The starting design is an antibody Fv that lies across the helices of a four-helix bundle copper-binding protein from Clostridium.

Target sequence: MRVATMTTNNYQRCIDECNRCAKVCYECFEACVNEPDLNTKGNLVKTLMECAKMCEMLAELMSINDQFAKEHCRFCASICDKCAQECGIFKDDHYQKCAQECSACAKECRKISDM

Starting design: VH: EVQLVESGGGLIQPGGSLRLSCVVSGFTISNAEISWIRQAPGKGLEWVSVIRLMDIKFYADSVKGRFTISRDSSQNTLYLQMNSLRAEDTAVYYCAREGVDNGAWGQGTLVTVSS VL: DIQMTQSPSPLSASVGDRVTITCQASQDIRGNLNWYQQKPGKAPKLLIHDADDLQAGVPSRFSGSGSGTDFTFTISSLQPEDIATYYCQQDRSTPETFGGGTKVEIK

Computed backbone of the complex, before any changes:
């Protein structure tokens, strides 16, 4: 069996943050939909799903060195900041964790889009 | 060349209001994320607020509800509206560009809140 | 909020000395840490971003290391122009909190 040579992806830090952010957004979504005050959090639920899906797509695009990855990073950063803002309103641990992960992901995405 | 110039500081009584300005050049304010950071006389740096893309805003708990960050893209200017000022708001206020673009800072403007 | 604890403060050293400043975060911030230099009467200047990435134009005697919660800033050979207060800052999440600062003096 031939040993495969791994190439370093220039986006690897952003890919890792996007995957972490997506996971946390899905976990936060699951917690949110099981809460008794769900009907007051409709916008947050939509934002969590949008953020999770955007982060997953961006990680895939960066993994294949897609020519449009940088443009997607700018939009993804804004969605992640919005998610961080909306989650940050709530004191529960899962919302606070989600806010922190989204903020970190947005920062990594902005670094790529500014290149 | 990137420059940020703060203005609008001065002496104000507790409970008063003041609006700080940060005029930027060398970049377009709508494409940048800019923070306000303050430093009380003889003390360390304290993060105050940031405005992100799409005007998503974050505030330190110490100023939340009293301070409002905003920008005017046509004048390439960032603002900090400070209401209900307290003695502990006395500080030099800096605006600073966020991100990998060298993190440029202005020279600061002094706000003194005293009877 | 993430608290940043910085030590020592203050610090006195001679020209040519190796100076080490530490910064500890109250929770994991991975590599999202910046180091600033502030000279008396001036605005802070970013020296290092992402824990160990030197800003362009910053002398190579400055370096940073660390990840997670424990970070170190080093001046390999202190120069007279390095008299300043040094701050760490986490930028993983808002509020993007600063350490208390370390005033470096020449004795």
């Amino acid at each position: 069996m031939r040993v495969a040579t791994m190439t370093t992806n220039n986006y690897q830090r952003c890919i890792d943050e996007c995957n972490r952010c997506a996971k946390v957004c899905y976990e936060c979504f699951e917690a949110c939909v099981n809460e008794p005050d769900l009907n007051t959090k409709g916008n947050l639920v939509k934002t969590l799903m949008e953020c999770a899906k955007m982060c997953e797509m961006l990680a895939e695009l960066m993994s294949i060195n897609d020519q449009f990855a940088k443009e997607h990073c700018r939009f993804c950063a804004s969605i992640c900041d919005k998610c961080a803002q909306e989650c940050g309103i709530f004191k529960d641990d899962h919302y606070q964790k989600c806010a922190q992960e989204c903020s970190a992901c947005a920062k990594e995405c902005r670094k790529i889009s500014d290149m | 060349e990137v420059q940020l110039v703060e203005s609008g500081g001065g002496l104000i009584q507790p409970g008063g209001s003041l609006r700080l300005s940060c005029v930027v050049s060398g970049f377009t304010i709508s494409n940048a994320e800019i923070s306000w950071i303050r430093q009380a006389p003889g003390k360390g740096l304290e993060w105050v607020s940031v405005i992100r893309l799409m005007d998503i805003k974050f505030y330190a708990d110490s100023v939340k509800g009293r301070f409002t960050i905003s920008r005017d893209s046509s004048q390439n200017t960032l603002y900090l509206q400070m209401n209900s000022l307290r003695a502990e708001d006395t500080a030099v206020y800096y605006c600073a560009r966020e991100g990998v673009d060298n993190g440029a800072w202005g020279q600061g403007t002094l706000v003194t809140v005293s009877s | 909020d993430i608290q940043m604890t910085q030590s020592p403060s203050p610090l006195s050293a001679s020209v040519g000395d190796r100076v080490t400043i530490t910064c500890q975060a109250s929770q994991d911030i991975r590599g999202n840490l910046n180091w600033y230099q502030q000279k008396p009467g001036k605005a802070p200047k970013l020296l290092i971003h992402d824990a160990d990435d030197l800003q362009a134009g910053v002398p190579s005697r400055f370096s940073g290391s660390g990840s997670g919660t424990d970070f170190t800033f080093t001046i390999s050979s202190l120069q007279p122009e390095d008299i300043a207060t040094y701050y760490c800052q986490q930028d993983r999440s808002t509020p993007e909190t600063f350490g208390g600062g370390t005033k470096v003096e020449i004795k």

Residues are numbered sequentially along each chain, not by an antibody scheme. All structures and effects described here come from computational prediction, assessed at the binding interface, and none is measured.

Heavy-chain CDR-H2 lies against the target's S78 to Q85 stretch, while heavy-chain E33 forms a salt bridge with target R110. Heavy-chain E98 and light-chain E96 both pair with target K107. The light chain also reaches target R13, E17, Q100, E101, A104 and K111. This design is the initial running best, and each variant is made from the running best of the moment.

Variant 1 combines heavy-chain I56S and V100Q with light-chain R30K. I56 packs against target D81, K82 and Q85, V100 has no stable contact, and R30 pairs with target E17 near R20. Predicted binding is far worse than that of the running best. The complex cannot be modelled reliably. Serine offers much less packing surface than isoleucine, which may contribute, but the edits cannot be separated.

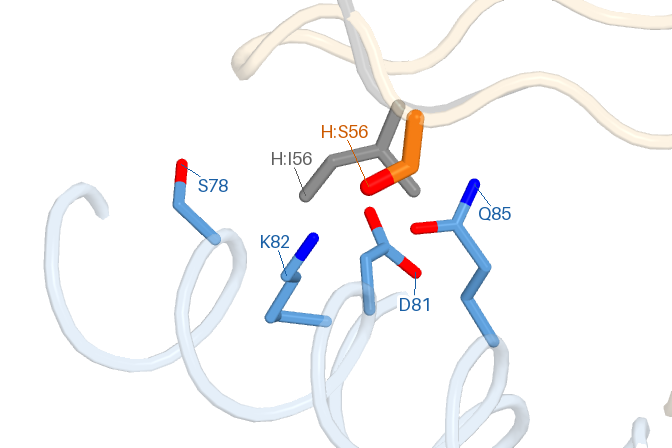
Heavy-chain I56S laid onto the earlier pose near target S78, D81, K82 and Q85, with the old side chain gray, the new one orange and target residues blue. Only one of the repeated predictions is pictured each time, with dashes for its possible hydrogen bonds; the discussion ignores those that don't recur across predictions.

Variant 2 carries heavy-chain I56L and G99D and light-chain T94P. I56 rests on target D81, K82 and Q85, G99 makes no lasting contact, and T94 grazes target S103. After these edits, the predicted affinity is lower. L56 loses Q85, neighboring F58 loses target A84, and the light-chain R30 salt bridge disappears. P94 still grazes S103. D99 sits near target D114, so charge repulsion may add to the poorer packing.

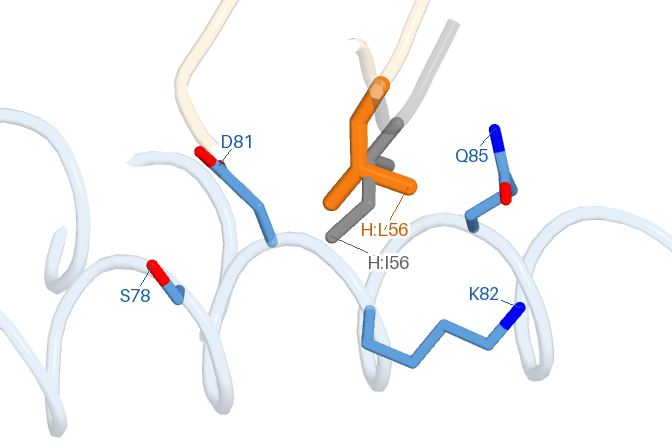
Heavy-chain I56L beside target S78, D81, K82 and Q85.

Variant 3 pairs heavy-chain I56L with F58Y. The original side chains together cover target D81, K82, A84 and Q85. The change sharply decreases the modelled affinity. No dependable pose emerges. Both edits are chemically mild, which suggests that this patch is sensitive to exact side-chain shape.

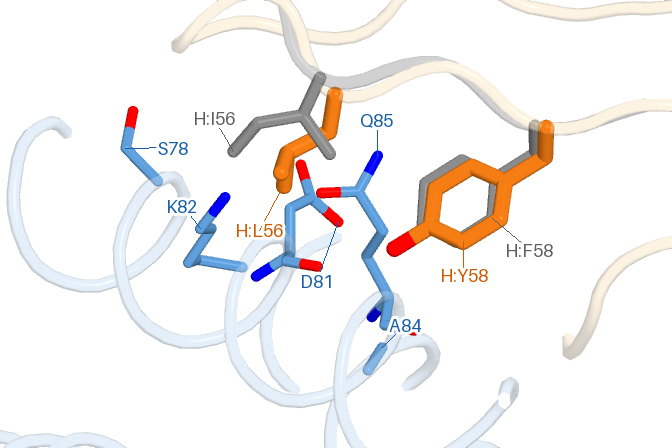
Heavy-chain I56L and F58Y laid onto the earlier pose near target S78, D81, K82, A84 and Q85.

Variant 4 makes heavy-chain E33G and I56T and light-chain S93R. E33 pairs with target R110, I56 lies on the D81 to Q85 patch, and S93 touches target Q100. Binding is predicted to be much worse than that of the running best. The binder's placement is uncertain. Glycine cannot form the salt bridge, threonine is smaller and more polar than isoleucine, and arginine may crowd the Q100 site. Any of these could matter.

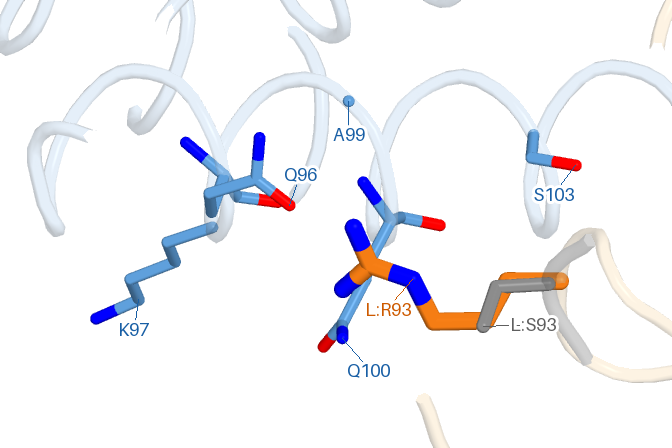
Light-chain S93R laid onto the earlier pose near target Q96, K97, A99, Q100 and S103.

Variant 5 joins heavy-chain R52I to light-chain T94E. R52 packs against target D81 and R110, close to the positive charges of K107 and R110, while T94 only brushes target S103. The expected affinity is far lower, and no reliable pose is found. Despite its like-charged neighbors, arginine may suit this site because it is long and complements D81. The added glutamate could also be responsible.

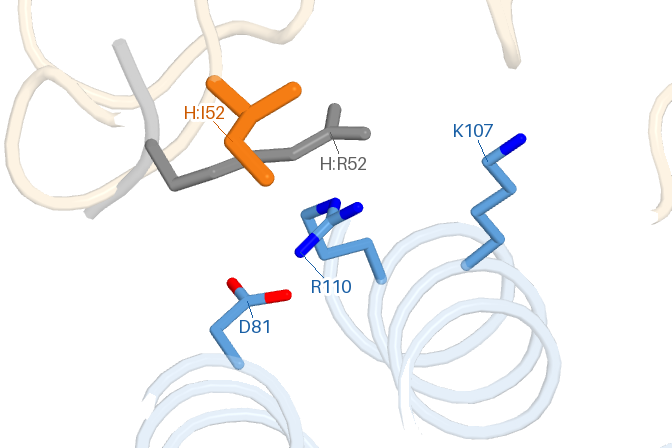
Heavy-chain R52I with target D81, K107 and R110.

Variant 6 has heavy-chain I56L with light-chain D53F and T94N. I56 contacts target D81, K82 and Q85, D53 has no steady partner, and T94 lies at the edge of target S103. These edits decrease the predicted affinity. L56 keeps the isoleucine's contacts, while F53 and N94 only skim target R13 and S103, respectively. Light-chain R30 gains a salt bridge to target E101, but heavy-chain F58 loses A84, and light-chain hydrogen bonds to target Q100 and A104 go. Those losses may outweigh the gains.

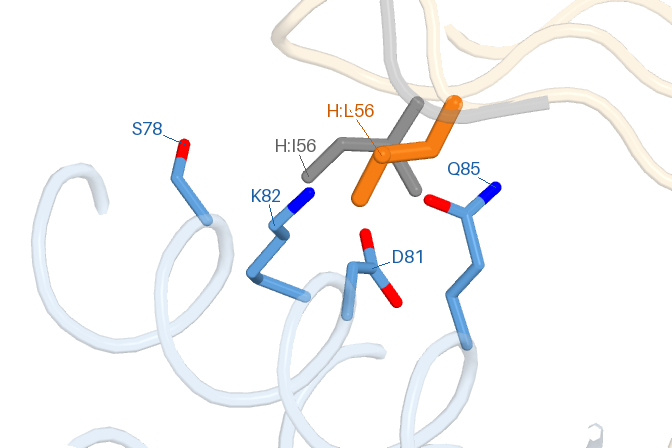
Heavy-chain I56L against target S78, D81, K82 and Q85.

Variant 7 combines heavy-chain R52E with light-chain D52N and E96Y. R52 lies against target D81 and R110, D52 has no regular contact, and E96 pairs with target K107. Modelled binding is far worse than that of the running best. There is no trustworthy pose to inspect. Placing an acid by D81 while removing a charge partner of K107 is a plausible cause.

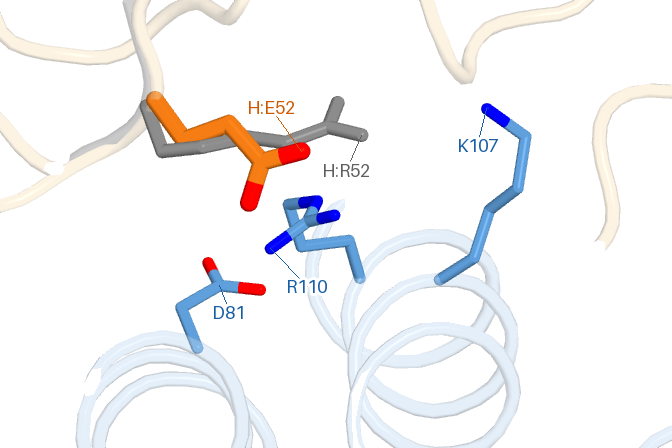
Heavy-chain R52E with target D81, K107 and R110.

Variant 8 carries heavy-chain K57A and F58Y and light-chain D53W. K57 makes a backbone hydrogen bond to target Q85, F58 packs against A84 and Q85, and D53 is unengaged. Afterward, the predicted affinity is lower. The binder shifts, with W53 settling on target N9, A57 losing contact, and Y58 only grazing target A84 and S103. Heavy-chain I56 also loses target K82. The new tryptophan contact apparently does not make up for the loosened CDR-H2.

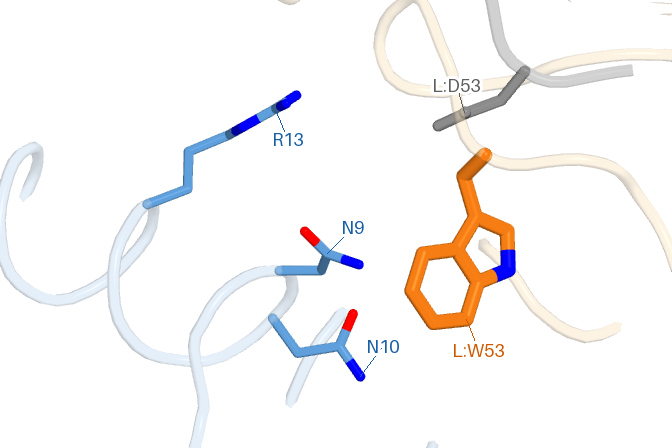
Light-chain D53W near target N9, N10 and R13.

Variant 9 pairs heavy-chain I56L, at the target's D81, K82 and Q85, with light-chain D53I, at a position without stable contact. The change decreases the computed affinity. I53 stays unengaged, L56 loses Q85, and heavy-chain R52 and light-chain Q27 lose target R110 and Q100, respectively. Heavy-chain F58 again loses A84, as in variants 2 and 6. The recurrence suggests that leucine's different branching disturbs its neighbor, although I56L has not been tested alone.

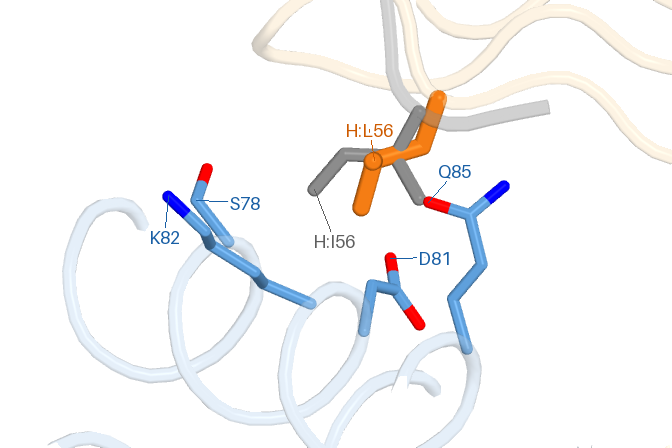
Heavy-chain I56L next to target S78, D81, K82 and Q85.

Variant 10 makes heavy-chain M54H and I56D and light-chain R92K. M54 rests on target S78, and I56 on D81, K82 and Q85. R92 forms salt bridges with target E17 and E101 and both packs and backbone-bonds with A104. Predicted binding is much worse than that of the running best, with no well-defined pose. Aspartate would put a negative charge by D81, and lysine may not span both glutamates as arginine does.

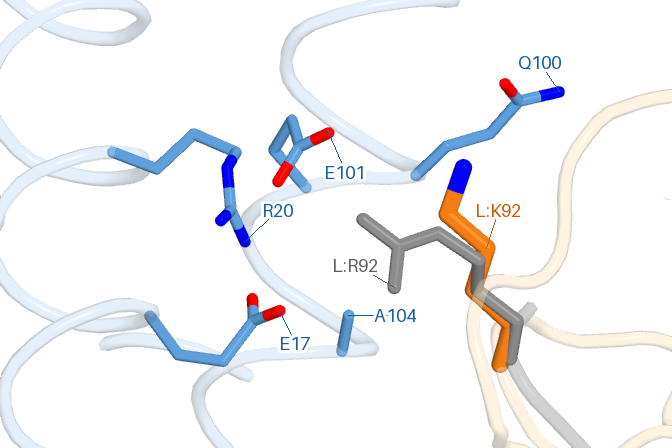
Light-chain R92K with target E17, R20, Q100, E101 and A104.

Variant 11 has heavy-chain F58I and D101E with light-chain R30V. F58 covers target A84 and Q85, D101 has no steady contact, and R30 pairs with target E17. The affinity is predicted to be lower. Neither I58 nor E101 engages the target, and V30 just brushes target R20. The pose moves, bringing light-chain D53 into a salt bridge with target R13 but taking heavy-chain R52 off D81 and M54 off S78. Losing the aromatic ring may help unseat CDR-H2.

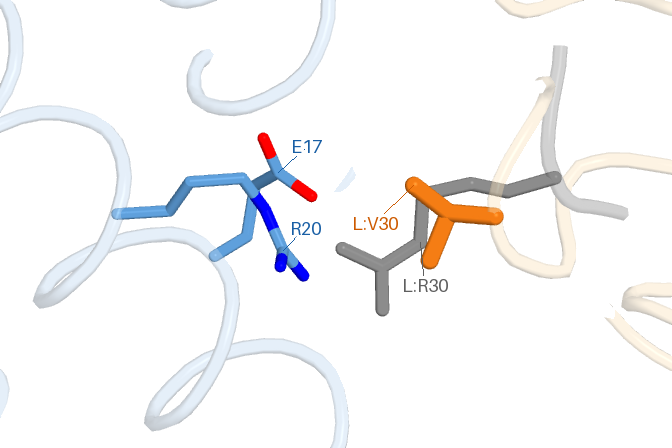
Light-chain R30V near target E17 and R20.

Variant 12 combines heavy-chain G99R with light-chain D53S. Neither original residue has a stable target contact. The change increases the predicted affinity, and this variant becomes the running best. R99 packs against target D114 and hydrogen-bonds to its backbone, while S53 remains unengaged. The arginine is the likelier contributor, though it is not isolated. A long, positive side chain suits this acidic spot, where aspartate met a like charge in variant 2. Both edits carry forward.

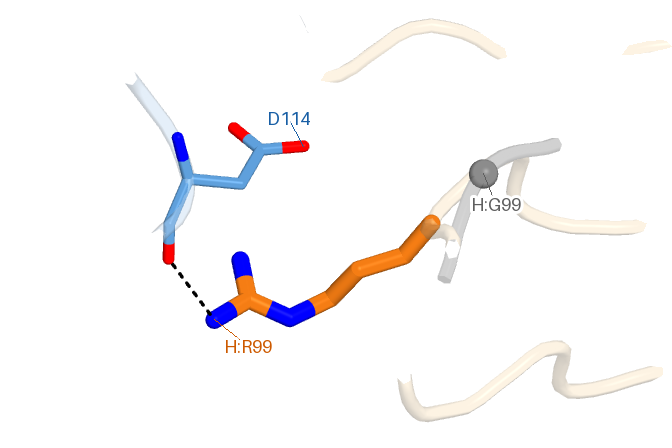
Heavy-chain G99R with target D114.

Variant 13 adds heavy-chain R52L and I56L and light-chain S93R. R52 contacts target D81 and R110, I56 lies on the D81 to Q85 patch, and S93 meets target Q100. Expected binding is far worse than that of the running best. The model gives no reliable placement. Altering two residues that rest on D81 may undermine CDR-H2, although S93R also appears in variant 4, which likewise lacks a clear pose.

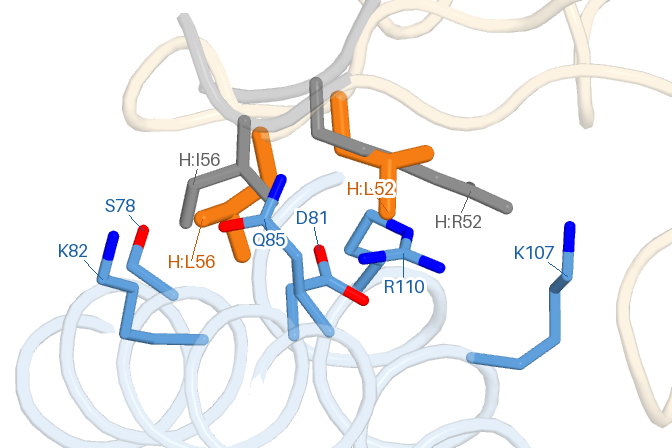
Heavy-chain I56L and R52L laid onto the earlier pose near target S78, D81, K82, Q85, K107 and R110.

Variant 14 pairs heavy-chain R52L with F58Y. In the running best, R52 packs against target D81 and R110, and F58 against D81, A84 and Q85. After these edits, the modelled affinity is lower. L52 keeps only D81, and Y58 makes only glancing contact with A84 and Q85. Heavy-chain E33 and R97 gain salt bridges to target K107 and D114, respectively, but hydrogen bonds from heavy-chain K57 and R99 and light-chain Q27 are lost. As in variant 8, tyrosine seems to sit less snugly than phenylalanine.

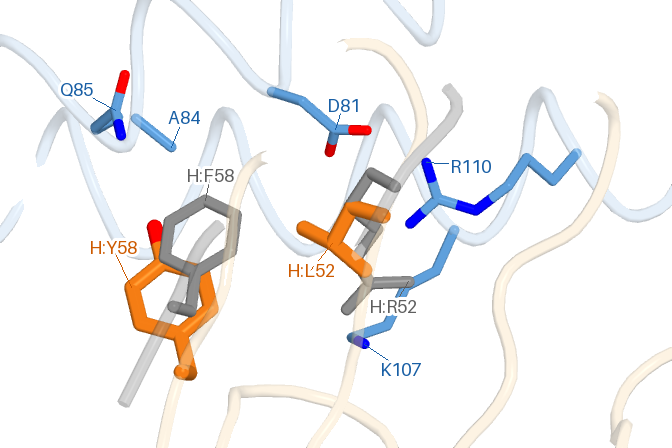
Heavy-chain R52L and F58Y with target D81, A84, Q85, K107 and R110.

Variant 15 carries heavy-chain I56Q with light-chain R30A and R92G. I56 contacts target D81, K82 and Q85. R30 now lies against the like-charged target R20, and R92 engages target E17, E101, S103 and A104. The edits greatly decrease the predicted affinity, leaving no credible pose. Removing the R92 side chain and its salt bridges is a likely factor, alongside the more polar residue at heavy-chain 56.

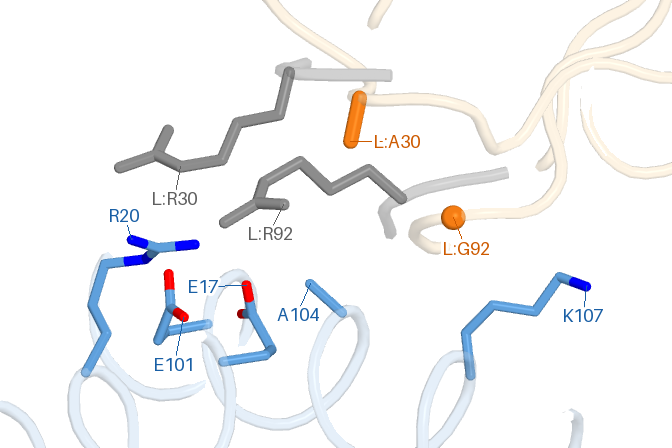
Light-chain R92G and R30A near target E17, R20, E101, A104 and K107.

Variant 16 makes light-chain R30F, G31Y and T94P. R30 lies against target R20, G31 has no lasting contact, and T94 grazes target S103. Predicted binding is better than that of the running best, and all three edits are kept. F30 packs against R20 without the charge repulsion. Y31 packs against target R13 and E108 and hydrogen-bonds to E108, a bond that light-chain N32 gives up. Heavy-chain N31 and L53 gain contacts with target R74 and R110, respectively. P94 still only grazes S103, so the aromatic pair is the more plausible source of the gain, though no edit is isolated.

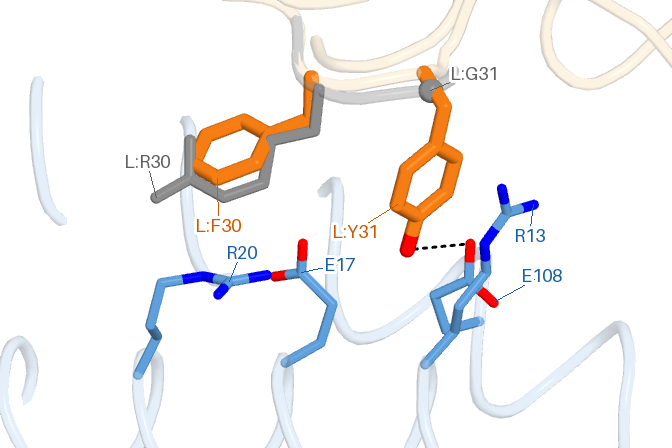
Light-chain G31Y and R30F with target R13, E17, R20 and E108.

Variant 16 is the best design overall, with a confidently modelled interface and predicted binding far better than at the start. It carries heavy-chain G99R and light-chain R30F, G31Y, D53S and T94P.

Final design: VH: EVQLVESGGGLIQPGGSLRLSCVVSGFTISNAEISWIRQAPGKGLEWVSVIRLMDIKFYADSVKGRFTISRDSSQNTLYLQMNSLRAEDTAVYYCARERVDNGAWGQGTLVTVSS VL: DIQMTQSPSPLSASVGDRVTITCQASQDIFYNLNWYQQKPGKAPKLLIHDADSLQAGVPSRFSGSGSGTDFTFTISSLQPEDIATYYCQQDRSPPETFGGGTKVEIK

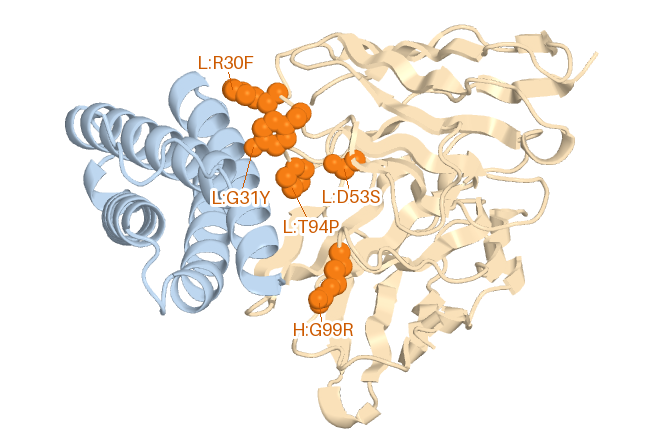
The whole final complex, with the target pale blue, the binder pale orange and side chains that differ from the start as orange spheres.

Against this target, the predictions favor keeping the central contacts and adding new ones at the edges. In the heavy chain, that means arginine at 52 to pair with target D81, and methionine at 54, isoleucine at 56 and phenylalanine at 58 to cover S78 to Q85. They favor retaining acids at heavy-chain 33 for target R110, and at heavy-chain 98 and light-chain 96 for K107, along with light-chain R92 to bridge E17 and E101. At the edges, they favor arginine at heavy-chain 99 toward target D114, and aromatic rings at light-chain 30 and 31 against R20, R13 and E108.

The predictions argue against acids facing target D81 or D114, against replacing light-chain R92, and against arginine at light-chain 93 or bulky hydrophobic residues at light-chain 53. Even mild swaps such as heavy-chain I56L and F58Y appear only in variants with weaker predicted binding. Because every variant combines edits, each of these preferences is an inference.